The starting design is a nanobody whose CDR loops lie against a helical stretch and the N-terminal end of its target, an SDR family NAD(P)-dependent oxidoreductase from the Terrabacteria group.

Target: MEDEWEVWAIGRHAERFAPGVQWAHTVRDVADEAQMAQAAQSLATHLQTLGDRQVDALVYAVGDITAQKVTEMPLEVWRRILDANLTGAYVATRAFSPLFSPEPHLFYIGAISEKLILPGLSAYATAKAGLEVFAQALAKEQPRWKITVVRPGAVATRFWERVPFRMPPKALQPEDVALRVLEAYYNEQKGALDIIPE

Starting nanobody: QVQLQESGGGLVQPGGSLRLSCTASESDYYIVFMGWYRQISGKERELVARIIWRTGNTDYSDSVKGRFTITRDNTKNTVYLQMNSLKRGDTAVYYCNALILQNLVVQNIWGQGTQVTVSS

Predicted structure:
């Protein structure tokens, strides 16, 4: 019998994770190598208590957005967006890779980046497009790893509180994205996974 | 709590056929997949067949390909396993299995098991 899913989560507010999370660790900045290394070490210790279990899947779902024209965006905002949407994926992958099983499945939550080439979204679109390229290069480095860039359309989250855009009336629910990720895991689907609201 | 109701097992001669069914209780959740595992006496449980609920995509173990067919009825939350050309080696307890997503929690649900015996 295959083991049940055990979910281990990292985020800025570990205390707010949904029920069913078996291990949680607070990281304030996913682009901070030291914080991520500490999280990886804490998880490694936890996995040892479970009989030296390994990580079968990684989901990188961290994101950040500010819509601001290039001529007006402070550099620190530009860097923050790139760090959350791109740099953190690299940092997380490096920090947790020693814990991976031999053929892990990595999911990077991107966006349909070609639809984001819009005024004010240069940093966000650049980071999400860069994530796609990063994942493709990583797949070539690690041919035994399954790597999927999940590209959802609009999702009903607190994201819309931070942008001057209205959430579309047919936005995806977080469960819609989670369902498609689970399906892709069991289908061993690699490459781009576009999730379009109906 | 989501529960699985199985039926359809029994005794059959080699070369015969059986059809298993499994119904997931109605509740507010998403089915990721449903399927069947089996446990042959003295061995670990093994996947028999699985169907992705949204797409209908199927996955079969090599030992049953061409002989077993899994199908679904979305309107009844029911999965069927048609088992043809049964062999003595197919004798096992067959467990319905579902992976569900409810309130962002992934749950692996198992049926009680049904005996399939292939014997002359």
């Amino acid at each position: 019998m295959e083991d049940e899913w055990e979910v281990w989560a990292i985020g800025r507010h570990a205390e707010r994770f949904a029920p069913g999370v078996q291990w949680a660790h607070t990281v304030r900045d996913v682009a901070d190598e030291a914080q991520m290394a500490q999280a990886a070490q804490s998880l490694a210790t936890h996995l040892q208590t479970l009989g030296d279990r390994q990580v079968d899947a990684l989901v990188y779902a961290v994101g950040d957005i500010t819509a601001q024209k290039v001529t007006e965006m402070p550099l620190e905002v530009w860097r923050r967006i790139l760090d959350a949407n791109l740099t953190g994926a690299y940092v997380a992958t490096r920090a947790f890779s020693p814990l991976f099983s031999p053929e892990p499945h990595l999911f990077y939550i991107g966006a349909i980046s070609e639809k984001l080439i819009l005024p004010g979204l240069s940093a966000y679109a650049t980071a999400k497009a860069g994530l796609e390229v990063f994942a493709q290069a990583l797949a070539k480095e690690q041919p035994r790893w399954k790597i999927t860039v999940v590209r959802p359309g609009a999702v009903a989250t607190r994201f819309w509180e931070r942008v001057p855009f209205r959430m579309p009336p047919k936005a995806l629910q977080p469960e819609d994205v989670a369902l498609r990720v689970l399906e892709a895991y069991y289908n061993e689907q690699k490459g781009a996974l576009d999730i379009i609201p109906e | 709590q989501v529960q699985l109701q199985e039926s359809g097992g029994g005794l059959v001669q080699p070369g015969g056929s059986l059809r298993l069914s499994c119904t997931a209780s109605e509740s507010d959740y998403y089915i990721v997949f449903m399927g069947w595992y089996r446990q042959i006496s003295g061995k670990e449980r093994e996947l028999v067949a699985r169907i992705i609920w949204r797409t209908g995509n199927t996955d079969y173990s090599d030992s049953v390909k061409g002989r077993f067919t899994i199908t679904r009825d979305n309107t009844k939350n029911t999965v069927y396993l048609q088992m043809n050309s049964l062999k003595r080696g197919d004798t096992a307890v067959y467990y319905c299995n579902a992976l569900i997503l409810q309130n962002l929690v992934v749950q692996n649900i198992w049926g009680q098991g049904t005996q399939v015996t292939v014997s002359s």

Numbering runs sequentially along each chain, without an antibody scheme. The nanobody's CDR1 (Tyr30, Val32, Phe33) follows the target's helix from Glu175 to Tyr186, CDR2 meets it between Arg180 and Asn187, and CDR3 reaches from Pro174 across to Trp5. All structures and effects here come from comparing computer predictions, and none is measured. Mutations are always in the nanobody, and the partners named are the target's. Each design is made from the best so far, called the template.

## Positions 52 and 106

Ile52 in CDR2 touches Glu183 and Asn187, and Val106 in CDR3 touches Trp5 and Leu182. What is the expected effect of Ile52→Leu with Val106→Ile?

They are expected to enhance binding, and this design becomes the template. Leu52 keeps only Asn187, while Ile106 keeps both partners. Its extra carbon may fill that hydrophobic spot better, though either mutation could be responsible.

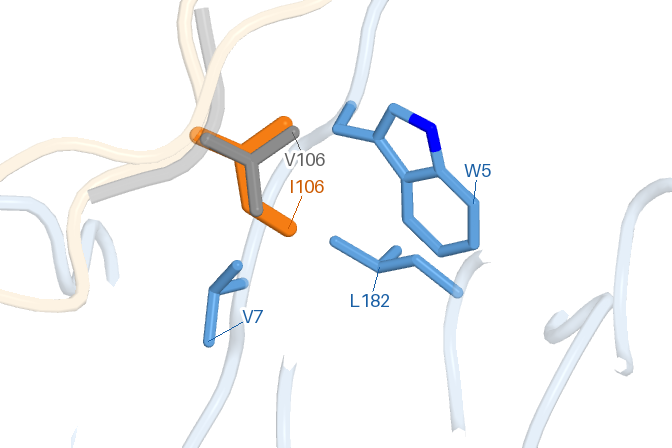
Val106→Ile beside Trp5, Val7 and Leu182, with the old side chain gray, the new one orange and target residues blue. Each close-up shows one of several predicted models, with close polar atoms joined by dashes; the text goes by what most predictions agree on, which may be fewer bonds.

## Positions 30 and 31

Tyr30 rests against Glu175 and Leu179, which Ile31 only grazes. How do Tyr30→Arg and Ile31→Gly change predicted affinity?

They probably lower it. Arg30 keeps Leu179 and forms a salt bridge with Asp176, but Val32 loses Leu179, Leu99 loses Trp5, and Arg50 loses its bridge to Asp3. Flexible glycine may unsettle the loop.

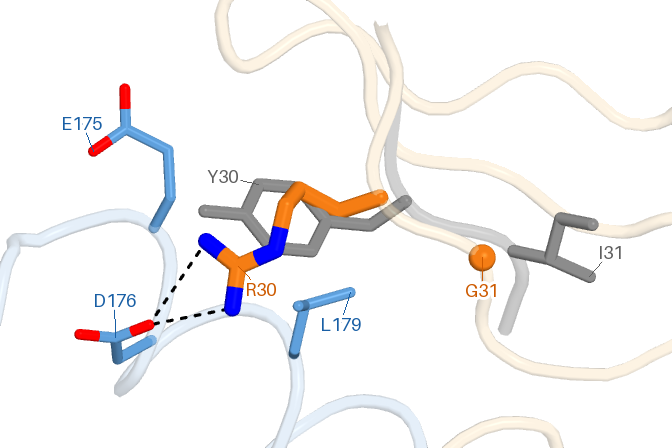
Tyr30→Arg and Ile31→Gly near Glu175, Asp176 and Leu179.

## Position 33

Phe33 lies against Tyr186. Is Phe33→His something I'd regret ordering?

Not really; predicted binding is about the same, and the template stays. His33 still meets Tyr186, suggesting that another flat ring can serve.

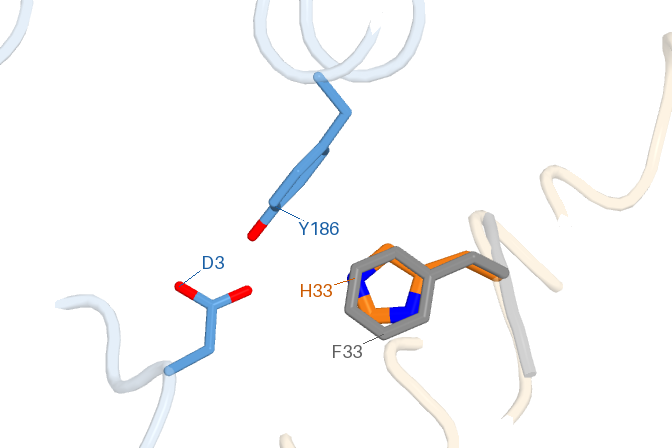
Phe33→His with Asp3 and Tyr186.

## Positions 33 and 104

Phe33 meets Tyr186, while Leu104 in CDR3 covers Pro174 and Glu175. With Phe33→Val and Leu104→Tyr, is the modelled binding tighter or looser?

Looser. Val33 still reaches Tyr186, and Tyr104 hydrogen-bonds to Glu175 but leaves Pro174. Leu101 loses Ala178, Val32 loses Leu179, and the Arg50 bridge to Asp3 breaks. One new hydrogen bond apparently cannot repay these losses.

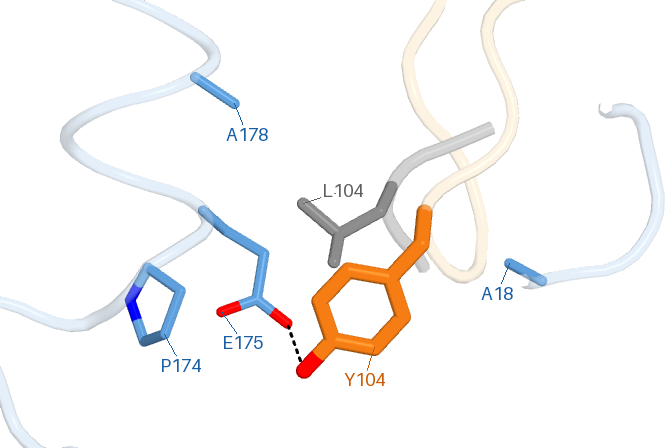
Leu104→Tyr among Ala18, Pro174, Glu175 and Ala178.

## Positions 104 and 106

Leu104 sits by Pro174 and Glu175, and Ile106 by Trp5 and Leu182. Are Leu104→His and Ile106→Arg likely to strengthen binding?

No, they are predicted to weaken it greatly. The nanobody has no reliable placement, so new contacts cannot be read. A charge beside Trp5 and Leu182 is plausibly costly.

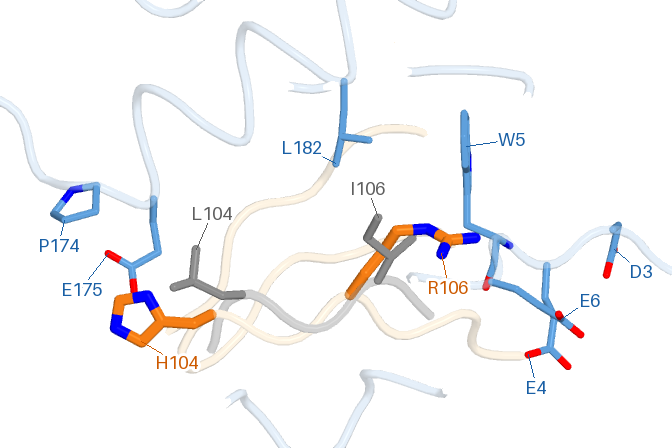
Leu104→His and Ile106→Arg with Trp5, Pro174, Glu175 and Leu182.

## Positions 52 and 54

Leu52 touches Asn187. Arg54 forms a salt bridge with Glu183 and leans on Arg180 despite their like charges. What should I expect from Leu52→Ser with Arg54→Tyr?

Binding is expected to diminish sharply, and the pose becomes uncertain. Tyrosine cannot form that salt bridge and serine offers little surface, so CDR2 may lose its hold.

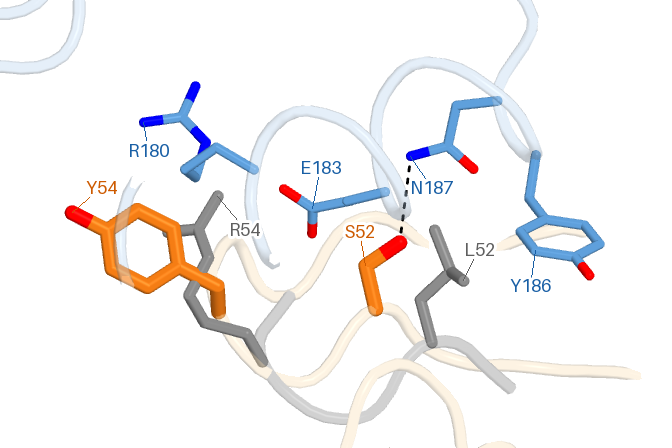
Leu52→Ser and Arg54→Tyr near Arg180, Glu183, Tyr186 and Asn187.

## Positions 50 and 108

Arg50 pairs with Asp3 and touches Tyr186, while Asn108 hydrogen-bonds to the Asp3 backbone. How do Arg50→Ser and Asn108→Ala change affinity?

The prediction is a steep drop. Ser50 makes no lasting contact, and Ala108 only brushes Asp3 and Glu4. Both polar links to Asp3 vanish, which likely loosens the grip on the target's N-terminal end.

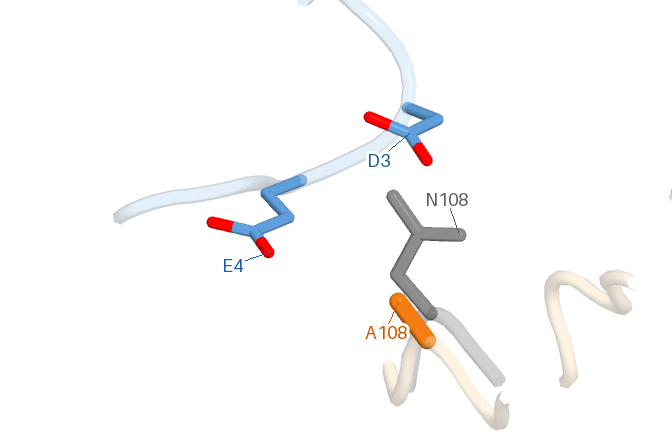
Asn108→Ala beside Asp3 and Glu4.

## Positions 33 and 52

Phe33 contacts Tyr186, and Leu52 contacts Asn187. Would I regret ordering Phe33→Tyr with Leu52→Tyr?

Probably; predicted binding gets much worse. Tyr33 adds a hydrogen bond to Asp3, but both tyrosines now press on Tyr186. Arg50 loses that residue and Leu101 loses Leu182, which suggests crowding.

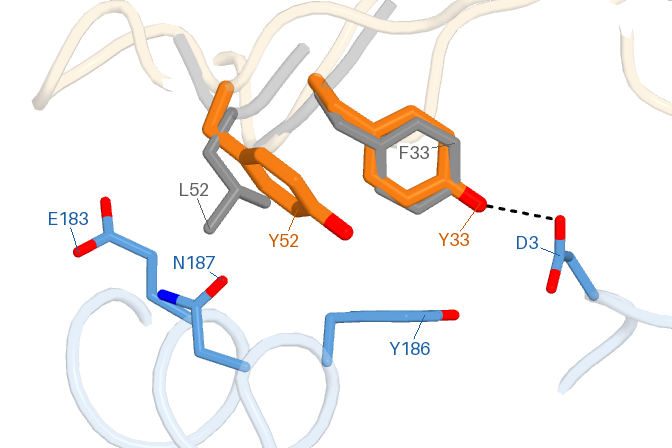
Phe33→Tyr and Leu52→Tyr around Asp3, Glu183, Tyr186 and Asn187.

## Positions 30 and 104

Tyr30 touches Glu175 and Leu179, and Leu104 touches Pro174 and Glu175. Do Tyr30→His and Leu104→Met give a tighter or looser binder?

Tighter, by prediction, and both mutations enter the template. His30 keeps the same partners. Met104 trades Pro174 for Ala178, and both it and Asn103 gain backbone hydrogen bonds with Glu175. Flexible methionine may let CDR3 settle closer, though His30 could also contribute.

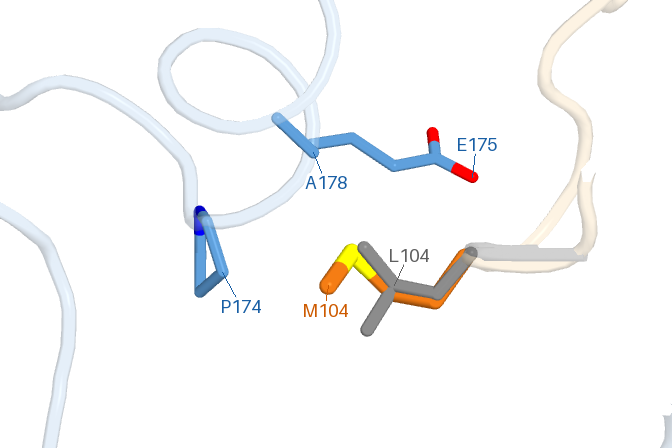
Leu104→Met with Pro174, Glu175 and Ala178.

## Position 33 again

Phe33 now touches Asp3 as well as Tyr186. Is Phe33→His likely to strengthen binding in this template?

No, the predicted effect is roughly neutral, so Phe33 stays. His33 keeps Tyr186 and drops Asp3, implying that the ring's contact with Asp3 matters little.

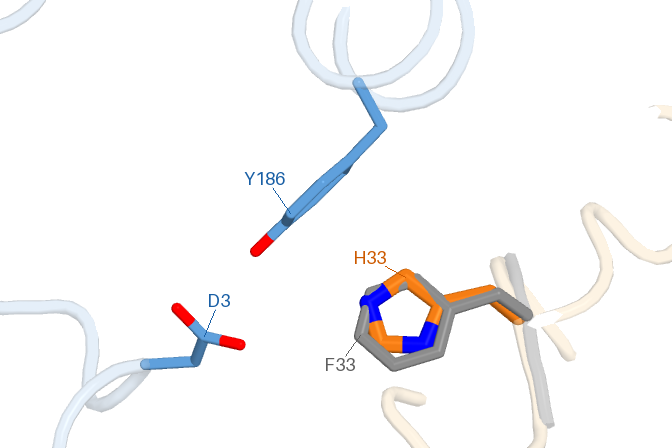
Phe33→His near Asp3 and Tyr186.

## Positions 33 and 50

Phe33 contacts Asp3 and Tyr186, and Arg50 forms a salt bridge with Asp3. What is the expected effect of Phe33→Arg with Arg50→Lys?

They are expected to diminish binding greatly. Arg33 takes over the bridge but leaves Tyr186, and Lys50 finds no stable partner. A positive charge near Asp3 is apparently not enough.

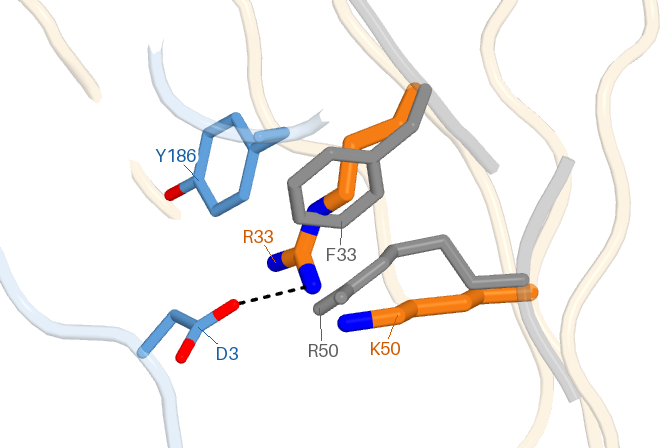
Phe33→Arg and Arg50→Lys with Asp3 and Tyr186.

## Positions 52 and 103

Leu52 meets Asn187, and Asn103 has a backbone hydrogen bond with Glu175. How do Leu52→Tyr and Asn103→Phe change modelled affinity?

They probably lower it. Tyr52 again turns to Tyr186, and Leu101 again loses Leu182. Phe103 has no consistent contact, and Met104 also loses its hydrogen bond with Glu175. Bulky rings may be displacing both loops.

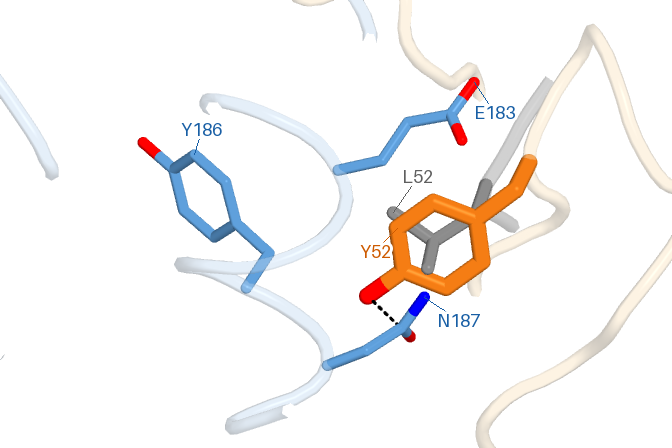
Leu52→Tyr beside Glu183, Tyr186 and Asn187.

## Positions 50 and 103

Arg50 pairs with Asp3, and Asn103 bonds with Glu175. Are Arg50→Asn and Asn103→Tyr mutations I'd regret ordering?

Probably; computed binding falls a long way. Neither new residue holds on to the target, and Met104's hydrogen bond disappears again. The design likely suffers from losing polar anchors at both ends of the site.

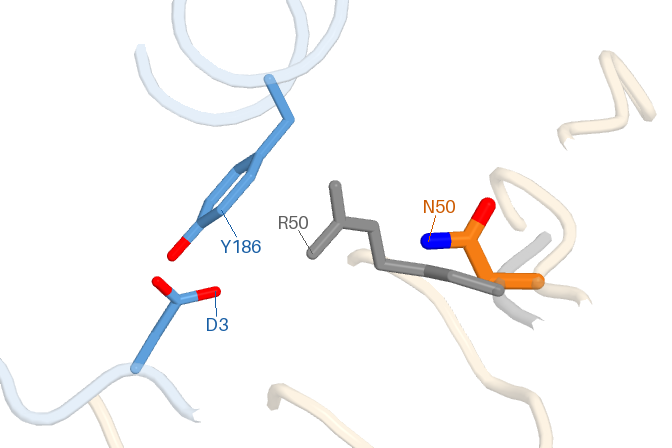
Arg50→Asn with Asp3 and Tyr186.

## Position 55

Thr55 in CDR2 only skims Glu183. Is the Thr55→Ile design tighter or looser than the template?

It is predicted to be tighter, and becomes the template. Ile55 sits firmly against Glu183, probably covering the carbon stem of that side chain while Arg54 pairs with its charged tip. Here the gain belongs to a single mutation.

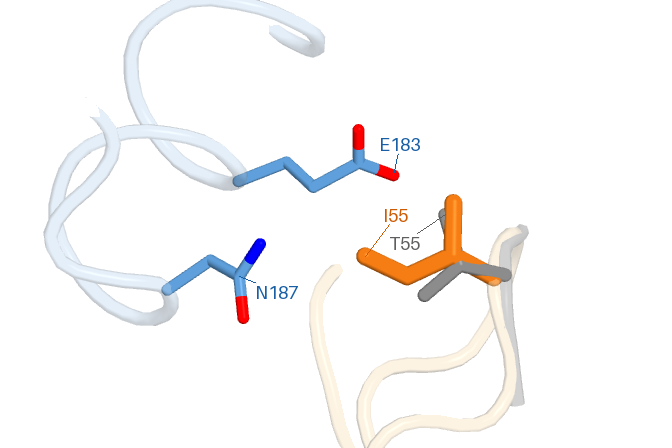
Thr55→Ile beside Glu183 and Asn187.

## Positions 54 and 108

Arg54 touches Arg180 and pairs with Glu183, while Asn108 now just brushes Glu2, Asp3 and Glu4. Are Arg54→Tyr and Asn108→Arg likely to strengthen binding?

No, predicted binding is far weaker. Arg108 forms a salt bridge with Asp3, and Tyr54 and Trp53 make backbone hydrogen bonds with Glu183. However, the bridge to Glu183 is gone, Ile55 loses that residue, and His30 and Asn103 lose Glu175. The new bridge seemingly cannot offset a weakened hold on the helix.

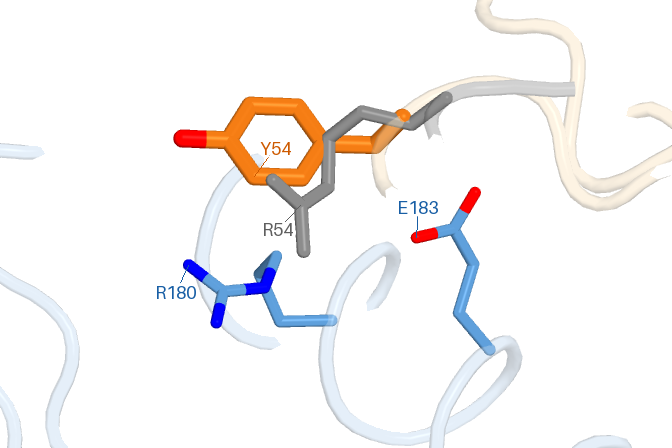
Arg54→Tyr near Arg180 and Glu183.

## Positions 101 and 104

Leu101 touches Glu175, Ala178, Leu179 and Leu182, while Met104 meets Glu175 and Ala178. What should I expect from Leu101→His with Met104→Asn?

Binding is expected to diminish sharply, with no dependable pose. Polar side chains probably suit this largely hydrophobic face of the helix poorly.

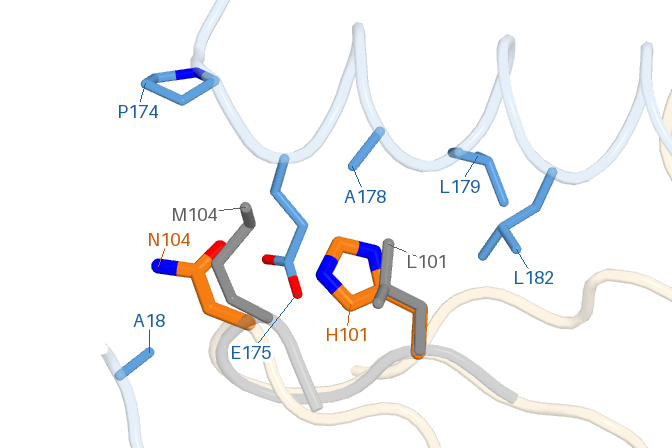
Leu101→His and Met104→Asn, laid onto the earlier design's pose, near Pro174, Glu175, Ala178, Leu179 and Leu182.

## What the target wants

The best design carries Tyr30→His, Ile52→Leu, Thr55→Ile, Leu104→Met and Val106→Ile. Its interface is confidently modelled, and its predicted binding is far better than the starting design's.

Final nanobody: QVQLQESGGGLVQPGGSLRLSCTASESDYHIVFMGWYRQISGKERELVARILWRIGNTDYSDSVKGRFTITRDNTKNTVYLQMNSLKRGDTAVYYCNALILQNMVIQNIWGQGTQVTVSS

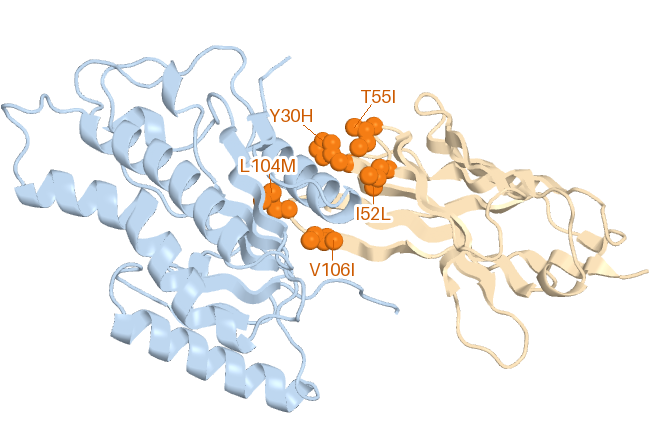
The final complex, with the target pale blue, the nanobody pale orange and the changed side chains as orange spheres.

The predictions favor hydrophobic, non-aromatic side chains in CDR3: Leu101, Met104 and Ile106 cover the target's Ala178, Leu179, Leu182 and Trp5, with backbone hydrogen bonds to Glu175 alongside. In CDR2 they favor Arg54 and Ile55 at Glu183, and leucine at 52 near Asn187. In CDR1, histidine suits position 30, and either phenylalanine or histidine at 33 suits Tyr186. Arg50 also seems worth keeping, since every design replacing it fares far worse, although its bridge to Asp3 is not evident in the final model.

The predictions disfavor polar or charged residues at 101, 104 and 106, large rings at 52 and 103, and new polar bonds gained at the expense of contact with the helix. These warnings come from paired mutations, so the blame on any one position remains an inference.